# Mutational analysis of an antibody Fv designed against HigA

The target is the addiction module antidote protein HigA from Pseudomonadota, the antitoxin of a bacterial toxin–antitoxin pair. The site is a largely helical, hydrophobic surface bordered by charged side chains.

Target sequence, possibly a single domain: MKNLEALHPGMVLKTMFLEPLKLSVYRVAKDIHVPQTRLSQIIAGERAITPDTALRLSKYFGLEEIFWLELQAVYDLAKQKALMKEELDAIQPFQPKNL

Starting Fv: VH: DVQLQESGPSLVKPSQTLSLTCSVTGDSIASGFWSWIRKFPGNRLEYMGYVYADTLKRYNPSLKSRISITRDTSKNQYYLDLNSVTTEDTATYYCANQITGYWGQGTLVTVSA VL: DIVLTQSPATLSVTPGNSVSLSCRASQSVKGFLHWYQQKSHESPRLLIKAVDTRMSGIPSRFSGSGSGTDFTLSINSVETEDFGMYFCQQNNLTTSTFGGGTKLEIK

Here is the predicted structure of the unmutated complex.
Amino acid sequence: MKNLEALHPGMVLKTMFLEPLKLSVYRVAKDIHVPQTRLSQIIAGERAITPDTALRLSKYFGLEEIFWLELQAVYDLAKQKALMKEELDAIQPFQPKNL
Amino acid sequence: DVQLQESGPSLVKPSQTLSLTCSVTGDSIASGFWSWIRKFPGNRLEYMGYVYADTLKRYNPSLKSRISITRDTSKNQYYLDLNSVTTEDTATYYCANQITGYWGQGTLVTVSA
Amino acid sequence: DIVLTQSPATLSVTPGNSVSLSCRASQSVKGFLHWYQQKSHESPRLLIKAVDTRMSGIPSRFSGSGSGTDFTLSINSVETEDFGMYFCQQNNLTTSTFGGGTKLEIK
Repeated sequence: MKNLEALHPGMVLKTMFLEPLKLSVYRVAKDIHVPQTRLSQIIAGERAITPDTALRLSKYFGLEEIFWLELQAVYDLAKQKALMKEELDAIQPFQPKNL
Repeated sequence: DVQLQESGPSLVKPSQTLSLTCSVTGDSIASGFWSWIRKFPGNRLEYMGYVYADTLKRYNPSLKSRISITRDTSKNQYYLDLNSVTTEDTATYYCANQITGYWGQGTLVTVSA
Repeated sequence: DIVLTQSPATLSVTPGNSVSLSCRASQSVKGFLHWYQQKSHESPRLLIKAVDTRMSGIPSRFSGSGSGTDFTLSINSVETEDFGMYFCQQNNLTTSTFGGGTKLEIK
């Protein structure tokens, strides 16, 4: 399946935060003290949000510290499951009776 | 054009589970933030929560132990389950897309013996 | 919990006059403040998001302003189709609450 069931966190950052608040990538990068290219790559879907960036963004926007990492984890899992479905299907769940 | 439509029972007895369906047309629910809001008699609105993907959900703390929001992307539907209802849960229930601000027409649910 | 207090509860106005509706937050909402209109027998309609961004199709007589904890919805030259309920909402995808509403009615 080519379509993921989760947005890249950068798309959420762009459409739900930057655009409505009329904030530029330049302004946000300056205010949270990160290189502008870091945010540009995140918004383009080319770069993951790491714990360092997540804490800065959450502080900046007044969000729970876990917010951005939850979005990133959902995206990463959706992407990884699409890549390794057959490998995952080959793993049998632990069954204590017949060890 | 995106359209949201609520469906489900209009009458539920106390202690039962209120179960509603939101049918979405004109857009896929596979991505996006899909929410439920209710309006009590007297025009008070309460945000109930949302689902994002199958695994990320955020609920109003006042409802946390009773609420479940789920989705079925194959039917392009998402759902509200509210457990152990009382007459205080009588309200008009709306589904809404949190990004676009589009709401359904709402469905009145009365909780009565 | 963030409480939004809307005032007045009811506002009577003659069409053609201008009005301002107040929404006050119990703590800063950092520009995540939105305005909805709900007419009788209709679903709520998003008018303005993020304090002052008017949604597509919303007449220019509607405008939003404010910052931090104090926000205003202004309606210049009220028209007969504007009567109904107005709600403010704070929403940043982690929390969301609504104000109690202001009823705009004909004088």

Numbering is sequential along each chain and follows no antibody scheme. All structures are modeled, and every binding effect is predicted rather than measured.

## 1. Heavy-chain Gln98Ile

The starting Fv is the current lead, and its CDR-H3 Gln98 only grazes target Met16. Provided Gln98Ile is present, the binder's hold is predicted to stay about the same, so the lead stands. Isoleucine also remains marginal to Met16, which may explain why added hydrophobicity brings little.

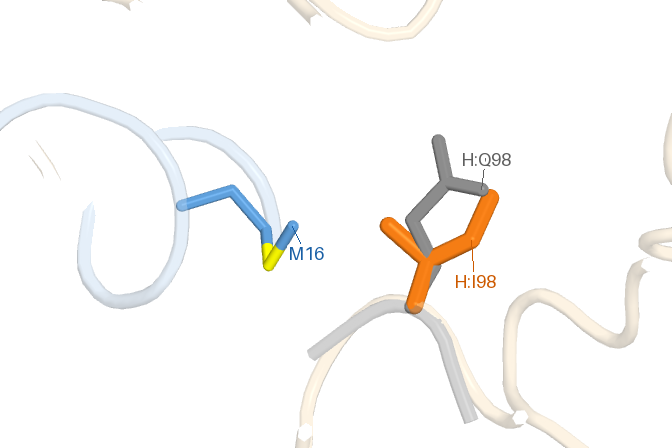
Heavy-chain Gln98Ile beside target Met16, with the old side chain gray, the new one orange and target residues blue. Only one of the repeated predictions is pictured each time, with dashes for its possible hydrogen bonds; the text counts only contacts that most of the models share.

## 2. Heavy-chain Leu56Met + light-chain Leu93Lys

CDR-H2 Leu56 rests against target Glu70, while CDR-L3 Leu93 covers target Met16, Phe17 and Phe67. The predicted effect on binding is a large impairment, and the pair is discarded. Methionine adds target Phe67 and Leu71, but lysine leaves the hydrophobic patch, and heavy-chain Arg71 loses its salt bridge to target Glu5. Placing a charge at that patch is the likeliest cause, although it is not tested alone.

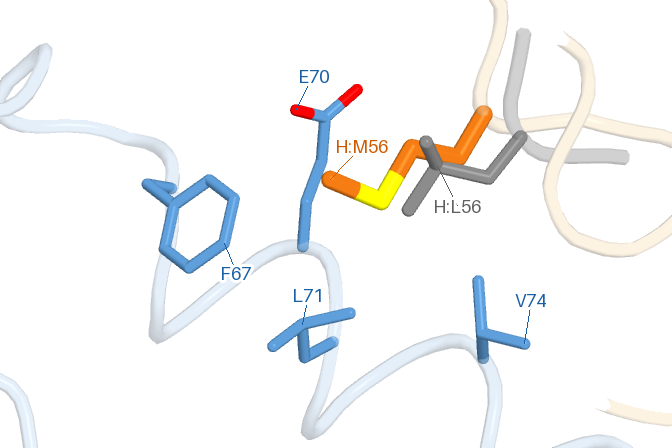
Heavy-chain Leu56Met with target Phe67, Glu70, Leu71 and Val74.

## 3. Heavy-chain Ile99Asp

CDR-H3 Ile99 lies against target Met16. In the presence of Ile99Asp, modeled binding appears enhanced, and this variant becomes the current lead. Aspartate retains the contact, heavy-chain Phe33 also reaches Met16, and light-chain Thr53 hydrogen-bonds to the target Pro20 backbone. A smaller, polar residue may let the surrounding loops settle more favorably.

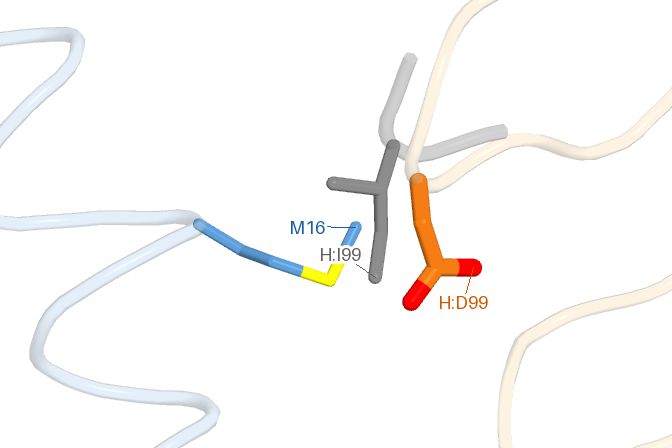
Heavy-chain Ile99Asp beside target Met16.

## 4. Light-chain Asp52Glu + Asn92Glu

CDR-L2 Asp52 forms a salt bridge with target Lys22, and CDR-L3 Asn92 contacts target Leu63 and hydrogen-bonds to the neighboring Gly62 backbone. Provided both glutamates are present, the hold is predicted to loosen, so neither is kept. Glu52 merely brushes Lys22, and Glu92 keeps Leu63 without the hydrogen bond. The longer side chains probably misplace their polar ends, and glutamate lacks asparagine's amide donor.

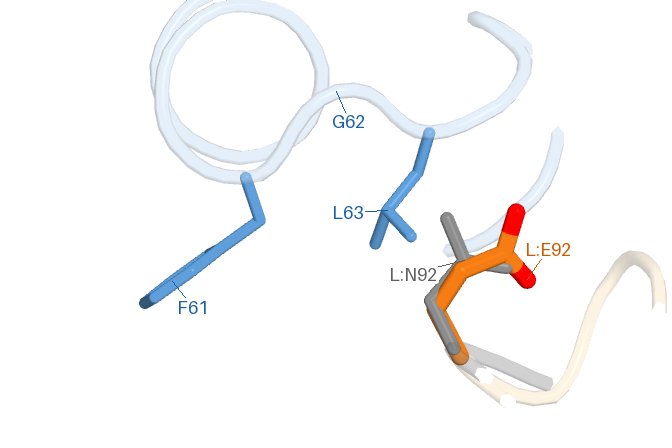
Light-chain Asn92Glu with target Phe61, Gly62 and Leu63.

## 5. Light-chain Thr53Asn + Leu93Trp

CDR-L2 Thr53 bonds to the target Pro20 backbone, and Leu93 meets target Met16, Phe17 and Phe67. The computed result is a probable wash, leaving the current lead unchanged. Both replacements preserve these contacts, and Asn53 adds a hydrogen bond to target Lys22. Contacts lost by light-chain Phe32 and Asn92 along target residues 61–63 may offset that gain.

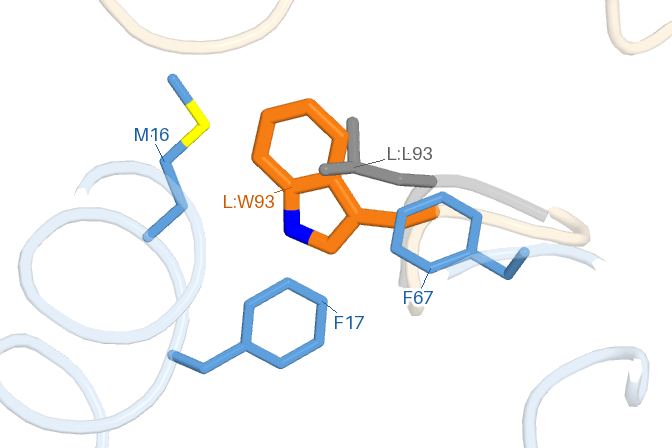
Light-chain Leu93Trp with target Met16, Phe17 and Phe67.

## 6. Heavy-chain Arg58Asn + light-chain Thr94Ile

CDR-H2 Arg58 forms salt bridges with target Glu64 and Glu70, while CDR-L3 Thr94 touches target Leu63, Glu64 and Phe67. In the presence of both mutations, predicted binding appears diminished, and they are dropped. Ile94 keeps the same partners, but Asn58 has no stable contact, suggesting that lost charge pairing is the main cost.

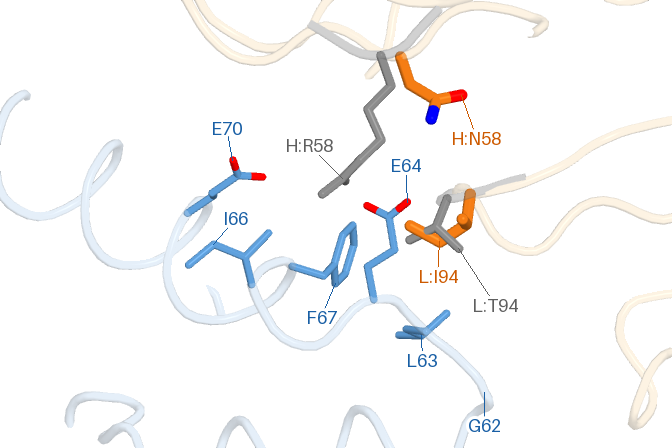
Heavy-chain Arg58Asn + light-chain Thr94Ile with target Leu63, Glu64, Phe67 and Glu70.

## 7. Heavy-chain Ser31Leu + light-chain Ala50Phe

CDR-H1 Ser31 touches target Leu7, and CDR-L2 Ala50 touches target Pro20. Provided both mutations are present, the hold is predicted to tighten, and they join the current lead. Leu31 spans target Glu5, Ala6 and Leu7, while Phe50 covers target Pro20 and Leu21. Broader nonpolar contact plausibly outweighs the Pro20 contacts lost by light-chain Lys49 and Thr53, though neither mutation can be credited separately.

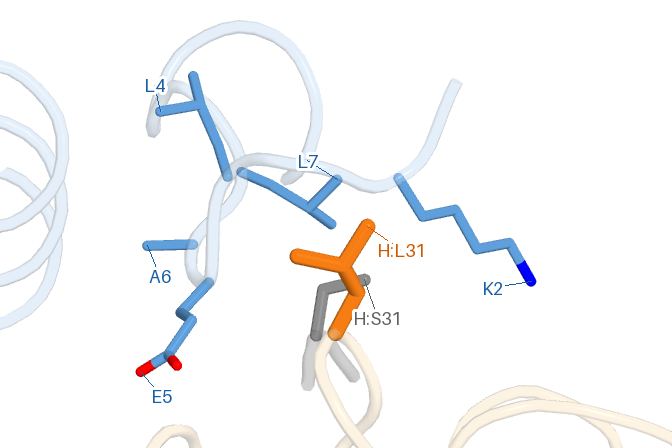
Heavy-chain Ser31Leu with target Glu5, Ala6 and Leu7.

## 8. Heavy-chain Asp54Gly + light-chain Thr94Tyr

CDR-H2 Asp54 sits near the similarly charged target Glu5, and Thr94 contacts target Leu63, Glu64 and Phe67. The computed effect is a probable impairment, so the current lead stays. Glycine removes the repulsion and tyrosine keeps threonine's partners, but light-chain Phe32 loses target Phe61 and light-chain Asn92 loses its hydrogen bond. Tyrosine may displace its neighbors, or glycine may loosen CDR-H2.

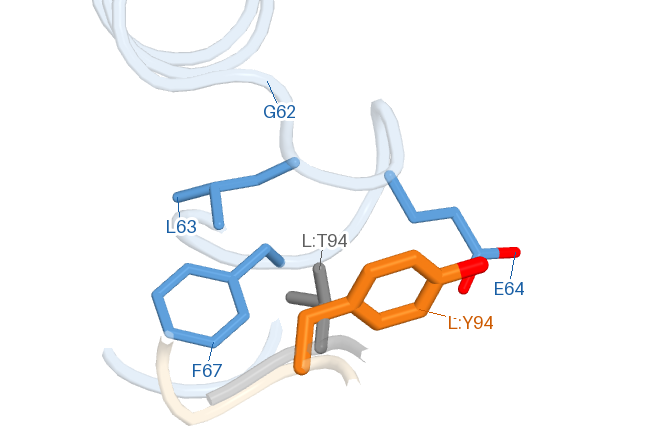
Light-chain Thr94Tyr with target Gly62, Leu63, Glu64 and Phe67.

## 9. Heavy-chain Tyr52Phe + Asp99Asn

CDR-H2 Tyr52 contacts target Leu71 and hydrogen-bonds to the target Leu7 backbone, while Asp99 meets target Met16. In the presence of this pair, modeled binding appears unaffected, and it is not adopted. Phe52 lacks the hydrogen bond but lies against target Leu7, Leu71 and Val74, and Asn99 retains Met16. Neither hydroxyl nor charge seems essential, although opposing effects could cancel.

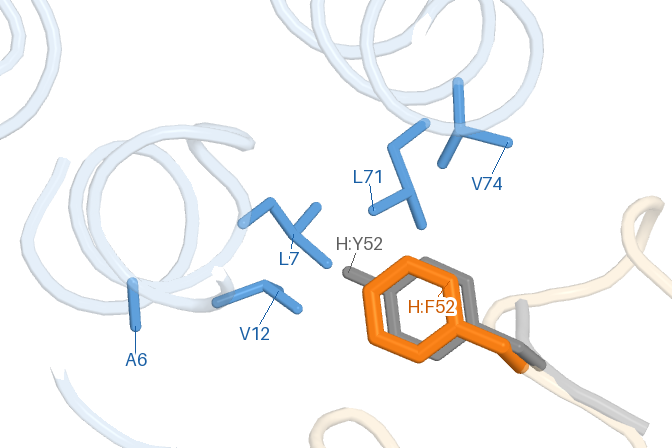
Heavy-chain Tyr52Phe with target Leu7, Val12, Leu71 and Val74.

## 10. Light-chain Leu93Trp

Leu93, which covers target Met16, Phe17 and Phe67, is now mutated alone. Provided tryptophan is present, the hold is expected to remain similar, and the current lead keeps leucine. The indole reaches the same residues, suggesting that leucine already supplies enough hydrophobic surface.

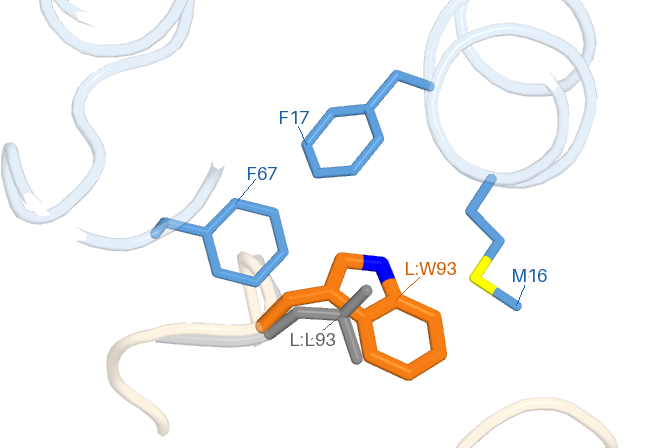
Light-chain Leu93Trp beside target Met16, Phe17 and Phe67.

## 11. Light-chain Thr53Phe

In the current lead, Thr53 only skims target Lys22. The predicted effect of Thr53Phe is an impairment, so threonine stays. The ring finds no lasting partner and probably leaves nonpolar surface exposed at a position better suited to small polar residues.

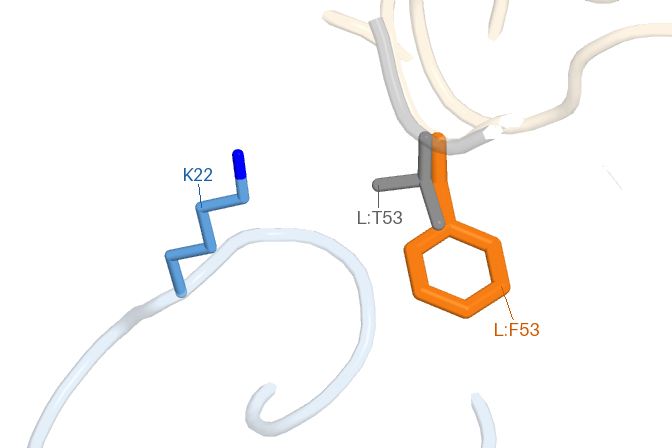
Light-chain Thr53Phe near target Lys22.

## 12. Light-chain Phe32Trp + Phe50Trp

CDR-L1 Phe32 nestles among target Phe17, Leu21 and Phe61, while Phe50 covers target Pro20 and Leu21. In the presence of both tryptophans, predicted binding appears greatly diminished, and they are rejected. Trp32 keeps its partners, but Trp50 loses Leu21, and light-chain Asn92 loses its bond to target Gly62. These modest changes do not fully explain the drop, and crowding between the larger rings may contribute.

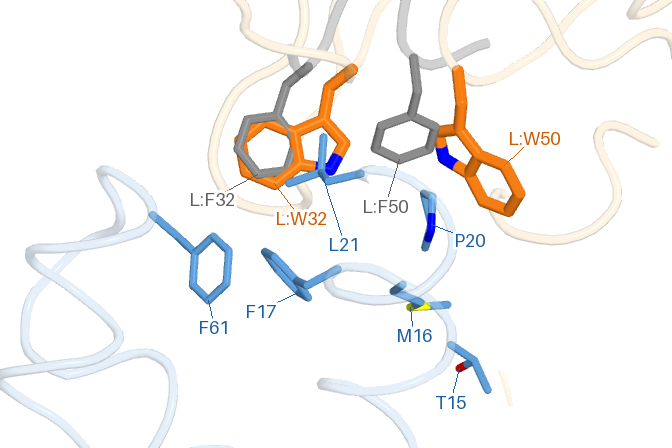
Light-chain Phe32Trp + Phe50Trp with target Phe17, Pro20, Leu21 and Phe61.

## 13. Heavy-chain Phe33Leu + Thr55Gly

CDR-H1 Phe33 contacts target Met16, and CDR-H2 Thr55 grazes target Val74. Provided both mutations are present, the hold is predicted to weaken, and the current lead stands. The contacts persist and so offer no explanation. Lost aromatic bulk or added loop flexibility could be responsible.

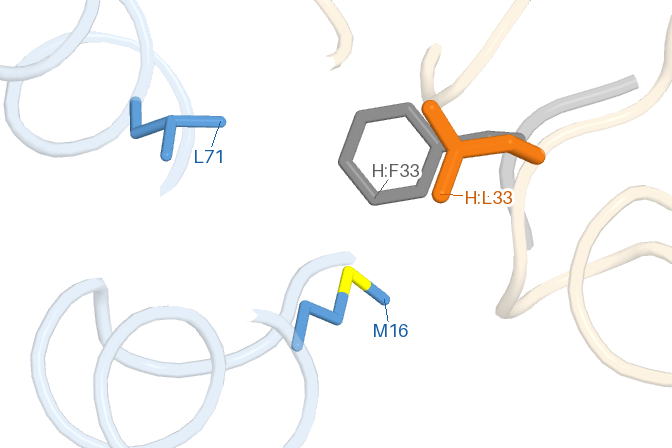
Heavy-chain Phe33Leu with target Met16 and Leu71.

## 14. Heavy-chain Ser28Ala + Phe33Tyr

CDR-H1 Ser28 has no persistent target contact, whereas Phe33 meets target Met16. The computed result is a probable impairment, and neither mutation is retained. Ala28 likewise has no partner, and Tyr33 only brushes target Val12, Met16, Phe67 and Leu71. Its hydroxyl may suit these nonpolar surroundings poorly, although Ser28Ala could also contribute.

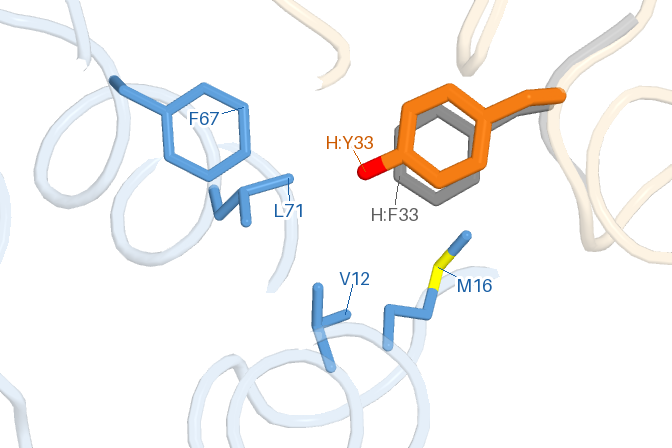
Heavy-chain Phe33Tyr with target Val12, Met16, Phe67 and Leu71.

## 15. Light-chain Gly31Phe

CDR-L1 Gly31 makes only glancing contact with target Leu21. In the presence of Gly31Phe, modeled binding appears diminished, so glycine remains. The ring reaches target Leu21 and Phe61, but light-chain Phe32 and Lys30 lose those respective contacts, and the salt bridge from light-chain Asp52 to target Lys22 breaks. The new ring apparently competes for surface that is already covered.

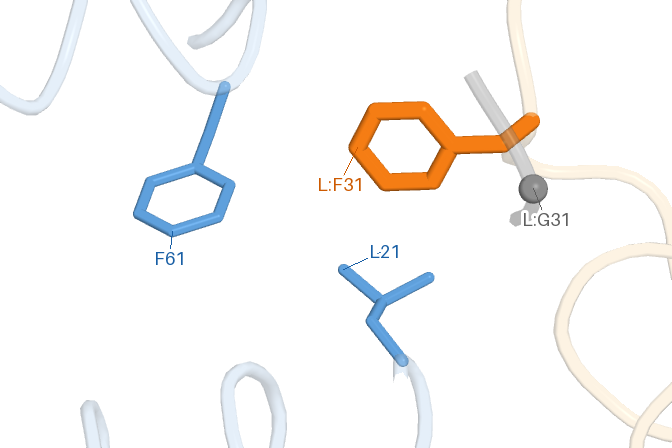
Light-chain Gly31Phe with target Leu21 and Phe61.

## 16. Heavy-chain Ala53Gly + Gln98Asp

CDR-H2 Ala53 lightly touches target Glu5 and Val74, and Gln98 now has no stable target partner. Provided both mutations are present, the hold is predicted to tighten, making this the current lead. Gly53 and Asp98 only skim target Val74 and Met16, respectively. However, heavy-chain Tyr52 gains target Val12 and Val74, and heavy-chain Leu31 gains target Asn3. The benefit may arise indirectly through loop positioning and cannot be assigned to either mutation.

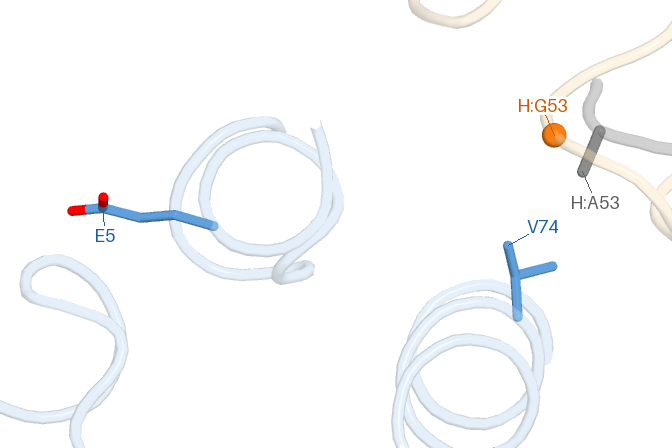
Heavy-chain Ala53Gly with target Glu5 and Val74.

## Final design and interface preferences

The best design carries heavy-chain Ser31Leu + Ala53Gly + Gln98Asp + Ile99Asp and light-chain Ala50Phe. Its predicted binding is far better than that of the starting Fv, and its interface is modeled with confidence.

Final Fv: VH: DVQLQESGPSLVKPSQTLSLTCSVTGDSIALGFWSWIRKFPGNRLEYMGYVYGDTLKRYNPSLKSRISITRDTSKNQYYLDLNSVTTEDTATYYCANDDTGYWGQGTLVTVSA VL: DIVLTQSPATLSVTPGNSVSLSCRASQSVKGFLHWYQQKSHESPRLLIKFVDTRMSGIPSRFSGSGSGTDFTLSINSVETEDFGMYFCQQNNLTTSTFGGGTKLEIK

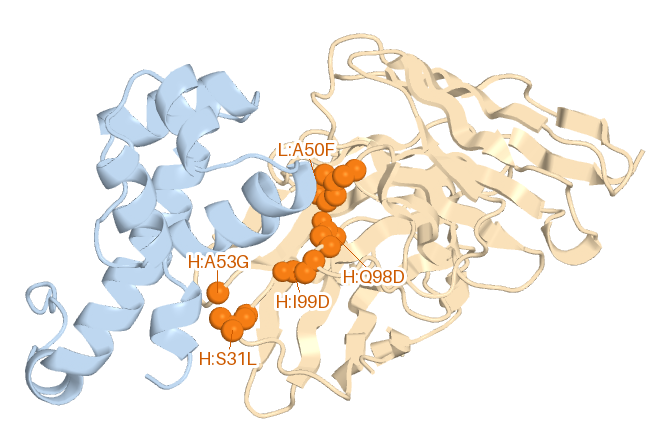
The final complex, with the target pale blue, the binder pale orange and side chains that differ from the start as orange spheres.

The predictions favor a hydrophobic center with closely fitted side chains. Light-chain Phe32 and Phe50 together cover target Phe17, Pro20, Leu21 and Phe61, while leucine or tryptophan at light-chain 93 covers target Met16, Phe17 and Phe67. Heavy-chain Leu31, Phe33 and an aromatic residue at 52 extend this surface across target Leu7, Val12 and Leu71.

Around that center, they favor complementary polar groups: heavy-chain Arg58 opposite target Glu64 and Glu70, light-chain Asp52 opposite target Lys22, and light-chain Asn92 at the target Gly62 backbone. Heavy-chain 99 prefers aspartate to isoleucine, and heavy-chain Gly53 and Asp98 are favored as a pair.

The clearest substitutions to avoid are phenylalanines at light-chain 31 and 53. Paired trials also argue against lysine at light-chain 93, tryptophans at both light-chain 32 and 50, bulkier residues at light-chain 94, and replacing heavy-chain Phe33. Added bulk appears useful where it extends nonpolar coverage while leaving the central contacts and bordering salt bridges in place.